Client: The target is the thiamine S protein from Desulfovibrionaceae, or possibly one domain of it. The site spans strands, neighbouring helices and loops, and the C-terminal tail. The binder is an antibody Fv.

Target: MSQSVAVTVRALATLARHAPPDGRLVLPAGATAGDAAALLGLDWAAIGTVLVDGRPADQNTRLGPGDTVSFVPPITGG

Starting Fv: VH: EVHLQQSGPELVKPGASVKMSCKTSGYDLEFYVIHWMKQSHGKSLEWIGGILFEIGETTYNQKFKVRATLTVGRSSSTAYMDLRSLTSEDSAVYYCVRFDFDEETYKSVWGAGTTVTVSS VL: DIVLTQSPGSLTVSLGQRATISCRASESLYYQGYNKLHWYQQKPGQSPKLLIYRASNLSFGIPARFNGSGSGTDFALTINPVEADDVATYFCQQHRSTPFTFGGGTKLEIK

Predicted structure:
Amino acid sequence: MSQSVAVTVRALATLARHAPPDGRLVLPAGATAGDAAALLGLDWAAIGTVLVDGRPADQNTRLGPGDTVSFVPPITGG
Amino acid sequence: EVHLQQSGPELVKPGASVKMSCKTSGYDLEFYVIHWMKQSHGKSLEWIGGILFEIGETTYNQKFKVRATLTVGRSSSTAYMDLRSLTSEDSAVYYCVRFDFDEETYKSVWGAGTTVTVSS
Amino acid sequence: DIVLTQSPGSLTVSLGQRATISCRASESLYYQGYNKLHWYQQKPGQSPKLLIYRASNLSFGIPARFNGSGSGTDFALTINPVEADDVATYFCQQHRSTPFTFGGGTKLEIK
């Protein structure tokens, strides 16, 4: 019954270790950016900005086939 | 090797605006932050803000937020800072800076600075 | 904001002597396993040059006569022996939290 959606994931800087090795993630149809983060083990509180196809998004933004989701940490020190 | 090339000196009158540039070359990262620093003559440095180059997301020092705007031109690999409503207290050298670090290493790359002189 | 207090404001030493510069932070800079305190050298007309990162690590190409020490809120940069090329202003910088801040600087001169 449920279909799936394949997306490309980018996770930047300190978040990079959460990205899939090939940058590909398959999700149930209707999944959000928040659902993608949870599946990857990303703590939403550690994310500063989310982009879907280069546009600002939030955890409730639904993902479509072929979307690119970028998880960007806040600007922090080292 | 990453290099930051900054625009030339500016001489302006009080109340004017300036827009300075910081061109990146030799980059090896898709996403990086360009920071901007102010150094008044004979003084220490103040952090103005940072911009995540590829995306344009910004974070500002609240002290500068009203008068400074950070932008990027991705096709030209250039970051910009627009500073408005200048007074003599804005006379300074302005640096762009990139910090590259991970759990083991830490580096900084500085531009040569843009000197802004505000004269009455 | 995290305030960094450097002392002294200026320092004059003889060639071959030891110079020590202090940096005190208004709150701990220790976070996630290391101290987020860095030292820079700046000569007139030049941009700052990273000397020491994370309190005690020598940056690439920096001579071993530069040494960083301390943790938490109290840090020091030691130059031993001082050479003519070390005439500069030195800054500590915290990179723990925004706004990122610098110490007031210490001018080193040789008599």

Consultant: All structures and binding outcomes here come from computation, not measurement. Numbering runs sequentially along each chain. The starting Fv, our first incumbent, has no reliable pose on the target.

Client: What do heavy-chain F101L and light-chain R54N do?

Consultant: Predicted affinity is lower. The replacements lie in CDR-H3 and CDR-L2, but neither design docks convincingly, so no contact explains this.

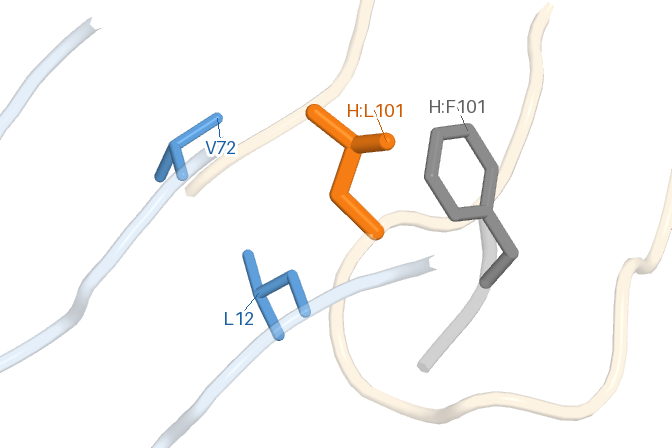
Heavy-chain F101L, old side chain in gray overlaid on the new pose in orange, with target Leu12 and Val72 in blue. Here and below, any dashes link polar atoms that lie close in one sampled model; only those that persist from model to model count as bonds in the text.

Client: And heavy-chain L52V, F101Q and Y106T?

Consultant: This design is predicted to bind worse. It trims hydrophobic bulk from CDR-H2 and CDR-H3, and its placement stays uncertain.

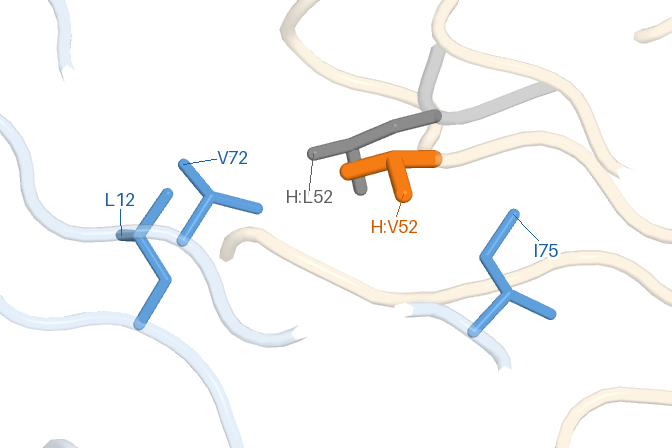
Heavy-chain L52V with target Leu12, Val72 and Ile75.

Client: What about heavy-chain E57L and Y106M?

Consultant: A predicted loss. The same two loops give up a charge and a ring, again without an interpretable pose.

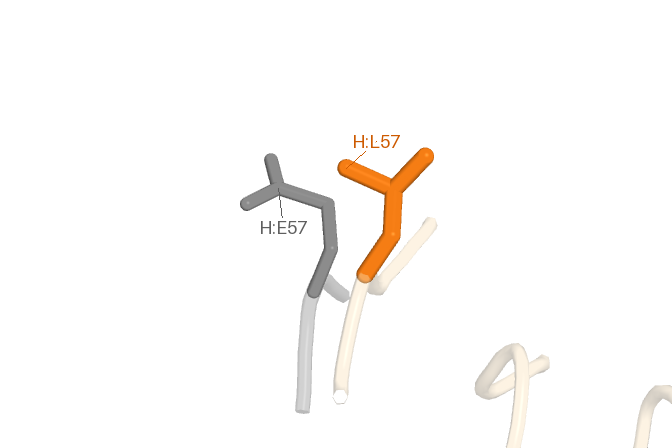
Heavy-chain E57L overlaid, with no target residue near enough to draw.

Client: Light-chain K36Y, H38Q and H95Y?

Consultant: Together they are predicted to be deleterious. Adding tyrosines to CDR-L1 and CDR-L3 leaves the docking unresolved.

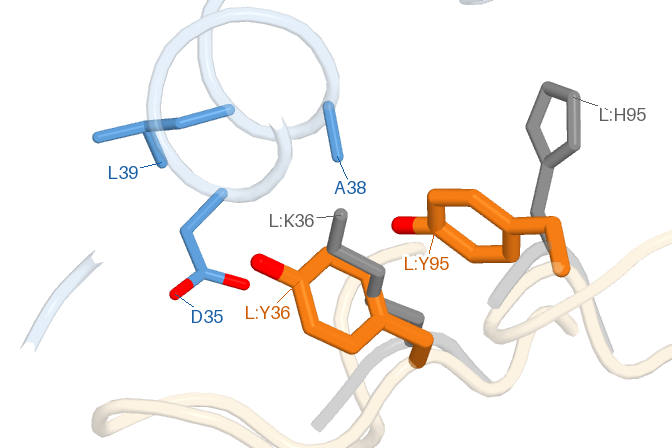
Light-chain H95Y and K36Y overlaid, with target Asp35, Ala38 and Leu39.

Client: How does heavy-chain F101E fare with light-chain S97G and T98D?

Consultant: Predicted affinity is higher, and this becomes the incumbent. A credible pose emerges, with heavy-chain Glu101 against target Thr14. In CDR-L3, light-chain Asp98 hydrogen-bonds to target Thr76, while light-chain Gly97 grazes target Thr76 and Gly77. Aspartate is a good acceptor and glycine may leave room for the tail, but the three replacements share the credit.

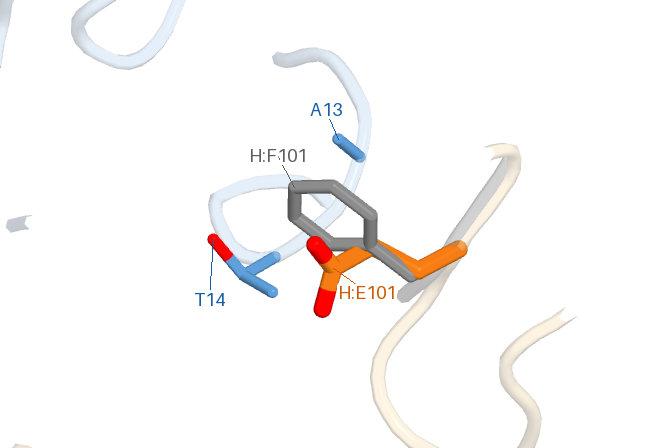
Heavy-chain F101E overlaid, with target Ala13 and Thr14.

Client: What of heavy-chain I55F and E57I with light-chain Y31H?

Consultant: The modelled interface deteriorates, and the pose becomes uncertain. In the incumbent, heavy-chain Ile55 rests on target Leu51, heavy-chain Glu57 hydrogen-bonds to target Thr49, and light-chain Tyr31 hydrogen-bonds to the backbone of target Gly78. Any of these could be disturbed.

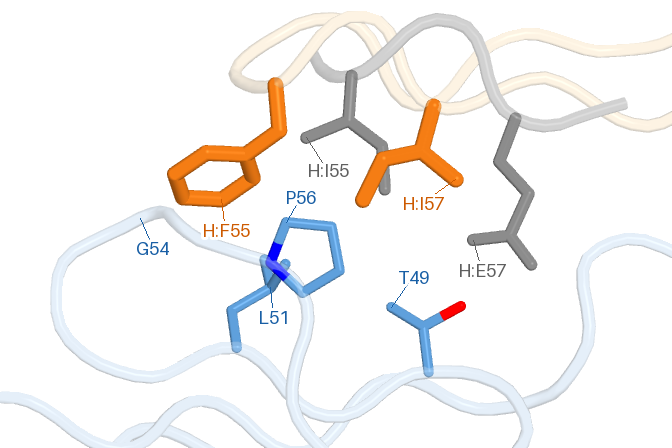
Heavy-chain I55F and E57I with target Thr49 and Leu51.

Client: And just heavy-chain I55F with light-chain Y31H?

Consultant: That is also predicted to bind worse than the incumbent. Keeping heavy-chain Glu57 does not rescue the pose. Perhaps the shorter histidine cannot reach target Gly78, though its effect is not isolated.

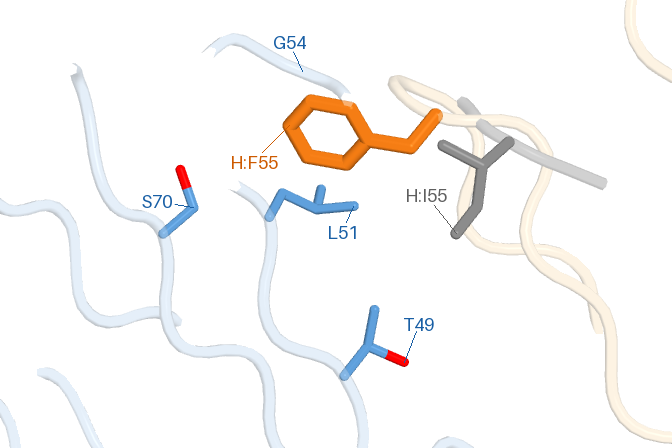
Heavy-chain I55F with target Thr49, Leu51 and Ser70.

Client: Heavy-chain E30W and E103K, plus light-chain F100I?

Consultant: A large predicted loss, with no dependable pose. The incumbent's heavy-chain Glu30 and Glu103 form salt bridges with target Arg10 and Arg17, respectively. Tryptophan removes one charge and lysine reverses the other, which probably suits neither arginine. The light-chain ring lying against target Thr76 also disappears.

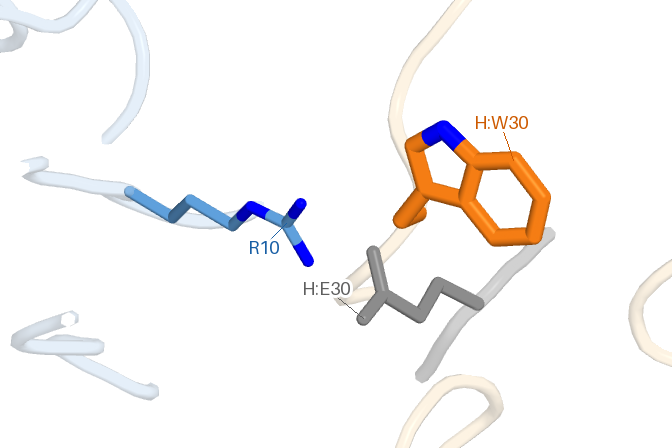
Heavy-chain E30W with target Arg10.

Client: What happens with light-chain G97L and F100S?

Consultant: Predicted affinity is much lower, and the docking is unsettled. Both positions border the target's tail in the incumbent. Leucine may crowd it, while serine offers target Thr76 far less surface than phenylalanine.

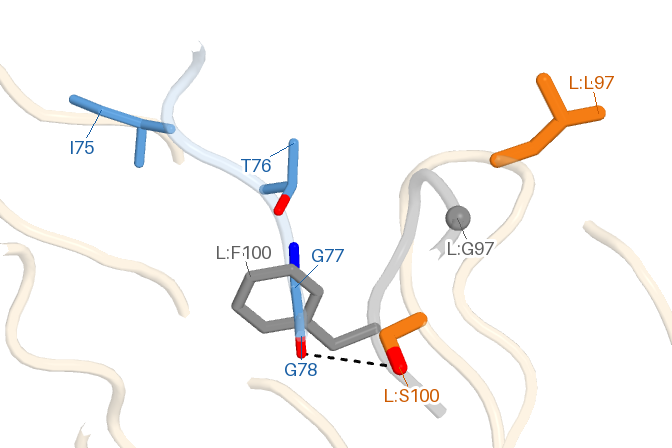
Light-chain F100S and G97L with target Ile75 through Gly78.

Client: Heavy-chain F31W and I55V?

Consultant: The pair is predicted to be about neutral, so the incumbent stays. Heavy-chain Trp31 meets target Leu12 and Leu51 as phenylalanine does, and heavy-chain Val55 keeps the contact with Leu51. This hydrophobic patch seems to tolerate some variation in size.

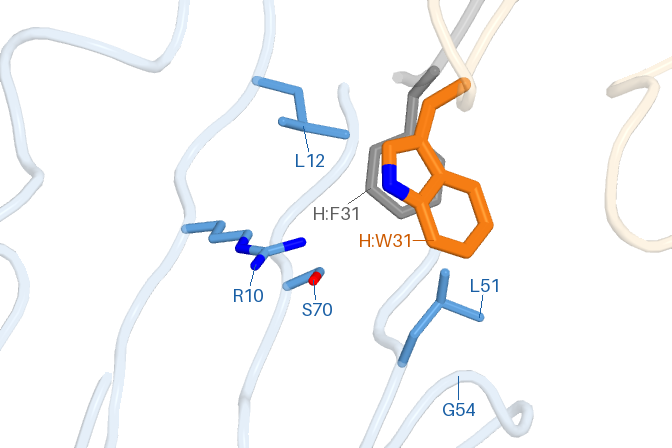
Heavy-chain F31W with target Arg10, Leu12 and Leu51.

Client: How about heavy-chain G50R with light-chain R96S and G97P?

Consultant: The modelled interface deteriorates sharply, leaving no trustworthy pose. In the incumbent, heavy-chain Gly50 only brushes target Ile75, and the light-chain pair lightly touches the tail beyond it. Arginine may be too large there, and proline may distort CDR-L3.

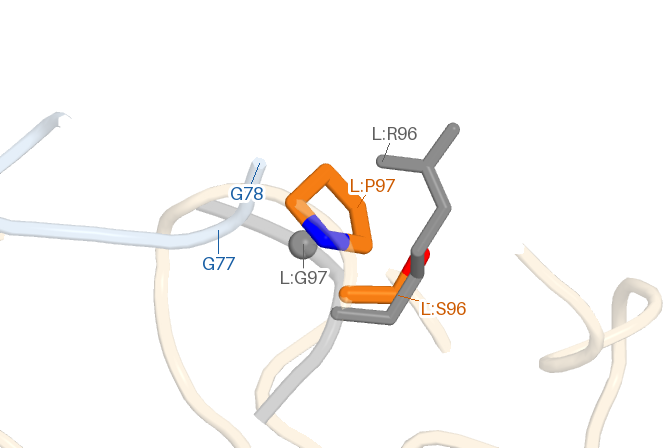
Light-chain R96S and G97P laid onto the earlier pose, with target Gly77 and Gly78.

Client: Heavy-chain L52I with light-chain G97S?

Consultant: This design is predicted to bind far worse, and cannot be placed reliably. Heavy-chain Leu52 normally lies against target Val72. Altered branching could upset that fit, or the restored serine could hinder the tail's approach.

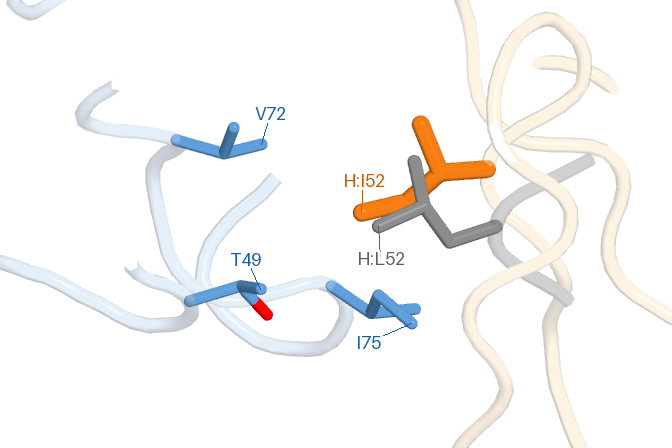
Heavy-chain L52I with target Thr49, Val72 and Ile75.

Client: And heavy-chain E30I and I55M with light-chain F100Y?

Consultant: They are predicted to be strongly deleterious, with no clear pose. The acid paired with target Arg10 is gone, the side chain on target Leu51 becomes more flexible, and the ring beside target Thr76 gains a hydroxyl. Their effects cannot be separated.

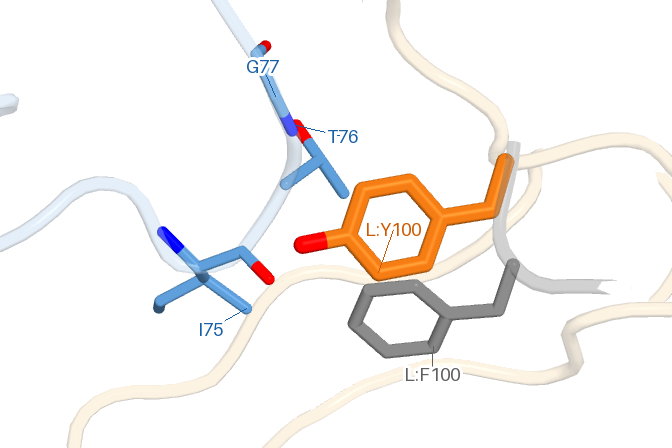
Light-chain F100Y with target Ile75, Thr76 and Gly77.

Client: What do heavy-chain F31Y, L52I, I55F and E57I do?

Consultant: The modelled interface improves, giving a new incumbent. Heavy-chain Tyr31 keeps target Leu12 but trades Leu51 for Ala13 and Val72. Heavy-chain Ile52 shifts from target Val72 to Ile75, and heavy-chain Phe55 covers target Leu51. Heavy-chain Ile57 forfeits the hydrogen bond to target Thr49, while heavy-chain Glu54 gains a salt bridge with target Arg10.

Three of these replacements also appear in losing designs, alongside light-chain Y31H or G97S. Those partners may be responsible there, or the heavy-chain replacements may need one another to fit this hydrophobic surface.

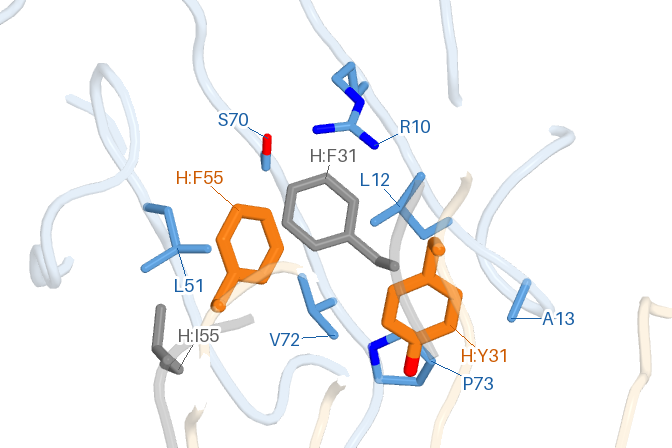
Heavy-chain F31Y and I55F with target Leu12, Ala13, Leu51 and Val72.

Client: Heavy-chain D102T with light-chain Q32Y?

Consultant: A predicted gain, and both carry forward. Where glutamine only skims target Ala46, light-chain Tyr32 lies against target Ala46 and Asp43 and hydrogen-bonds to the latter. Heavy-chain position 102 remains in faint contact with target Ala13 and Thr14. Tyrosine's ring and hydroxyl offer the likelier explanation, but removing the charge could also contribute.

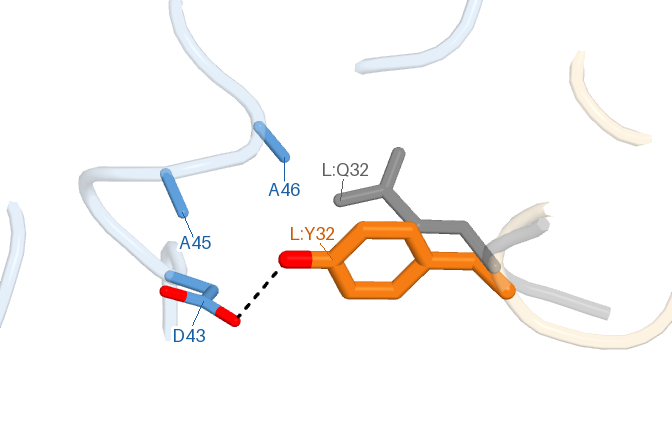
Light-chain Q32Y with target Asp43, Ala45 and Ala46.

Client: What about heavy-chain Y31F, V33A and E101A?

Consultant: Predicted affinity is far lower, and the pose is no longer secure. All three trim contacting side chains: the tyrosine on target Leu12, Ala13 and Val72, the valine on target Ile75, and the glutamate on target Thr14. Looser packing is a plausible cause.

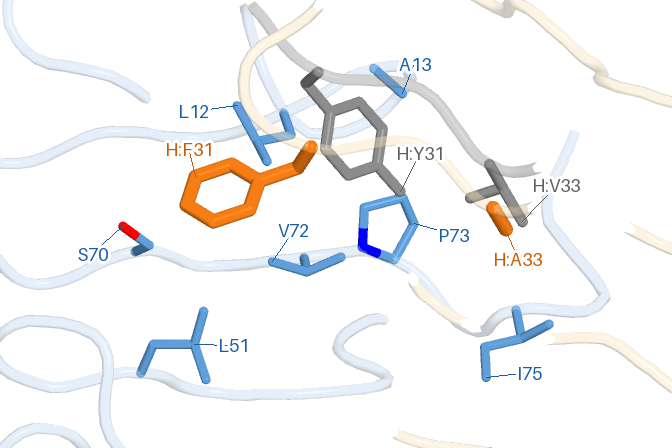
Heavy-chain Y31F and V33A with target Leu12, Ala13, Val72 and Ile75.

Client: Heavy-chain E101F and E103D?

Consultant: This design is predicted to bind much worse. Phenylalanine still meets target Thr14, and the shorter aspartate keeps the salt bridge to target Arg17 but loses the packing against it. Light-chain Tyr31 stops resting on target Gly78, while light-chain His95 gains a backbone hydrogen bond with target Gly77. These modest shifts do not fully explain so large a drop.

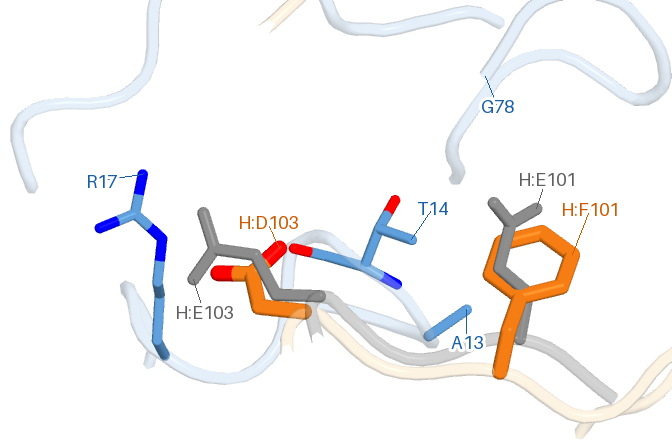
Heavy-chain E103D and E101F with target Thr14, Arg17 and Gly78.

Client: And heavy-chain F53P with light-chain Y34L?

Consultant: The pair is predicted to be beneficial and is kept. Heavy-chain position 53 has no persistent target contact either way, and light-chain position 34 loses a glancing one with target Thr14. Elsewhere, heavy-chain Phe55 gains target Leu12, heavy-chain Ile57 settles onto target Thr49, and heavy-chain Tyr31 leaves target Ala13. The effect looks indirect, perhaps through proline shaping CDR-H2.

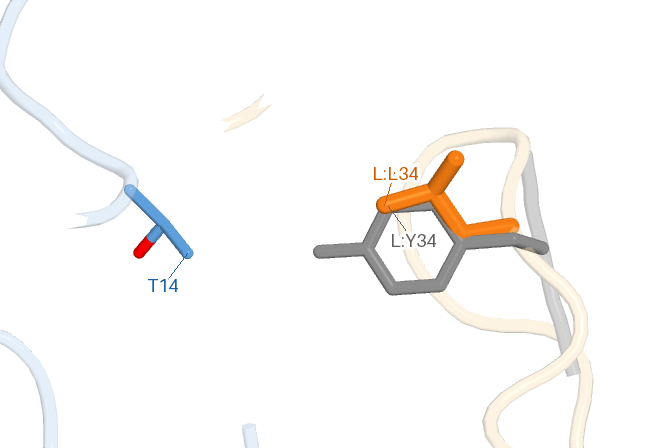
Light-chain Y34L with target Thr14.

Client: Which design is best overall?

Consultant: That one. It is predicted to bind far better than the start, with moderate confidence in its interface. It carries heavy-chain F31Y, L52I, F53P, I55F, E57I, F101E and D102T, and light-chain Q32Y, Y34L, S97G and T98D.

Final Fv: VH: EVHLQQSGPELVKPGASVKMSCKTSGYDLEYYVIHWMKQSHGKSLEWIGGIIPEFGITTYNQKFKVRATLTVGRSSSTAYMDLRSLTSEDSAVYYCVRFDETEETYKSVWGAGTTVTVSS VL: DIVLTQSPGSLTVSLGQRATISCRASESLYYYGLNKLHWYQQKPGQSPKLLIYRASNLSFGIPARFNGSGSGTDFALTINPVEADDVATYFCQQHRGDPFTFGGGTKLEIK

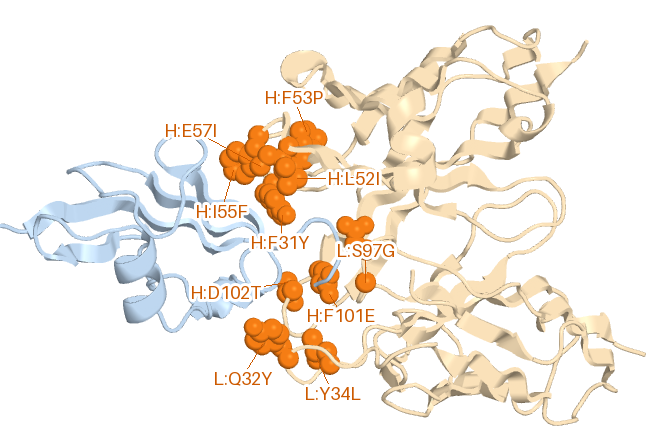
The final complex, target pale blue and binder pale orange, with side chains that differ from the start as orange spheres.

Client: So what does this target want from a binder?

Consultant: The predictions favor a hydrophobic centre with acidic edges. Aromatic heavy-chain Tyr31 and Phe55 together cover target Leu12, Leu51 and Val72. Branched heavy-chain Val33, Ile52 and Thr59 surround target Ile75, and heavy-chain Ile57 meets target Thr49. Heavy-chain Glu54 and Glu103 pair with target Arg10 and Arg17, while heavy-chain Glu101 sits against target Thr14.

At the tail, they favor hydrogen bonds and a close fit. Light-chain Asp98 and Phe100, with heavy-chain Trp47, hold target Thr76. Light-chain Arg96 and Gly97 bond to the backbone of target Gly77, and light-chain Tyr31 and Lys36 engage target Gly78. Light-chain Tyr32 extends the interface to target Asp43.

They argue against removing or reversing the acids facing the arginines, shrinking several packing residues together, or replacing light-chain Tyr31, Gly97 or Phe100. Each warning rests on combined replacements, so the blame at any single position remains an inference.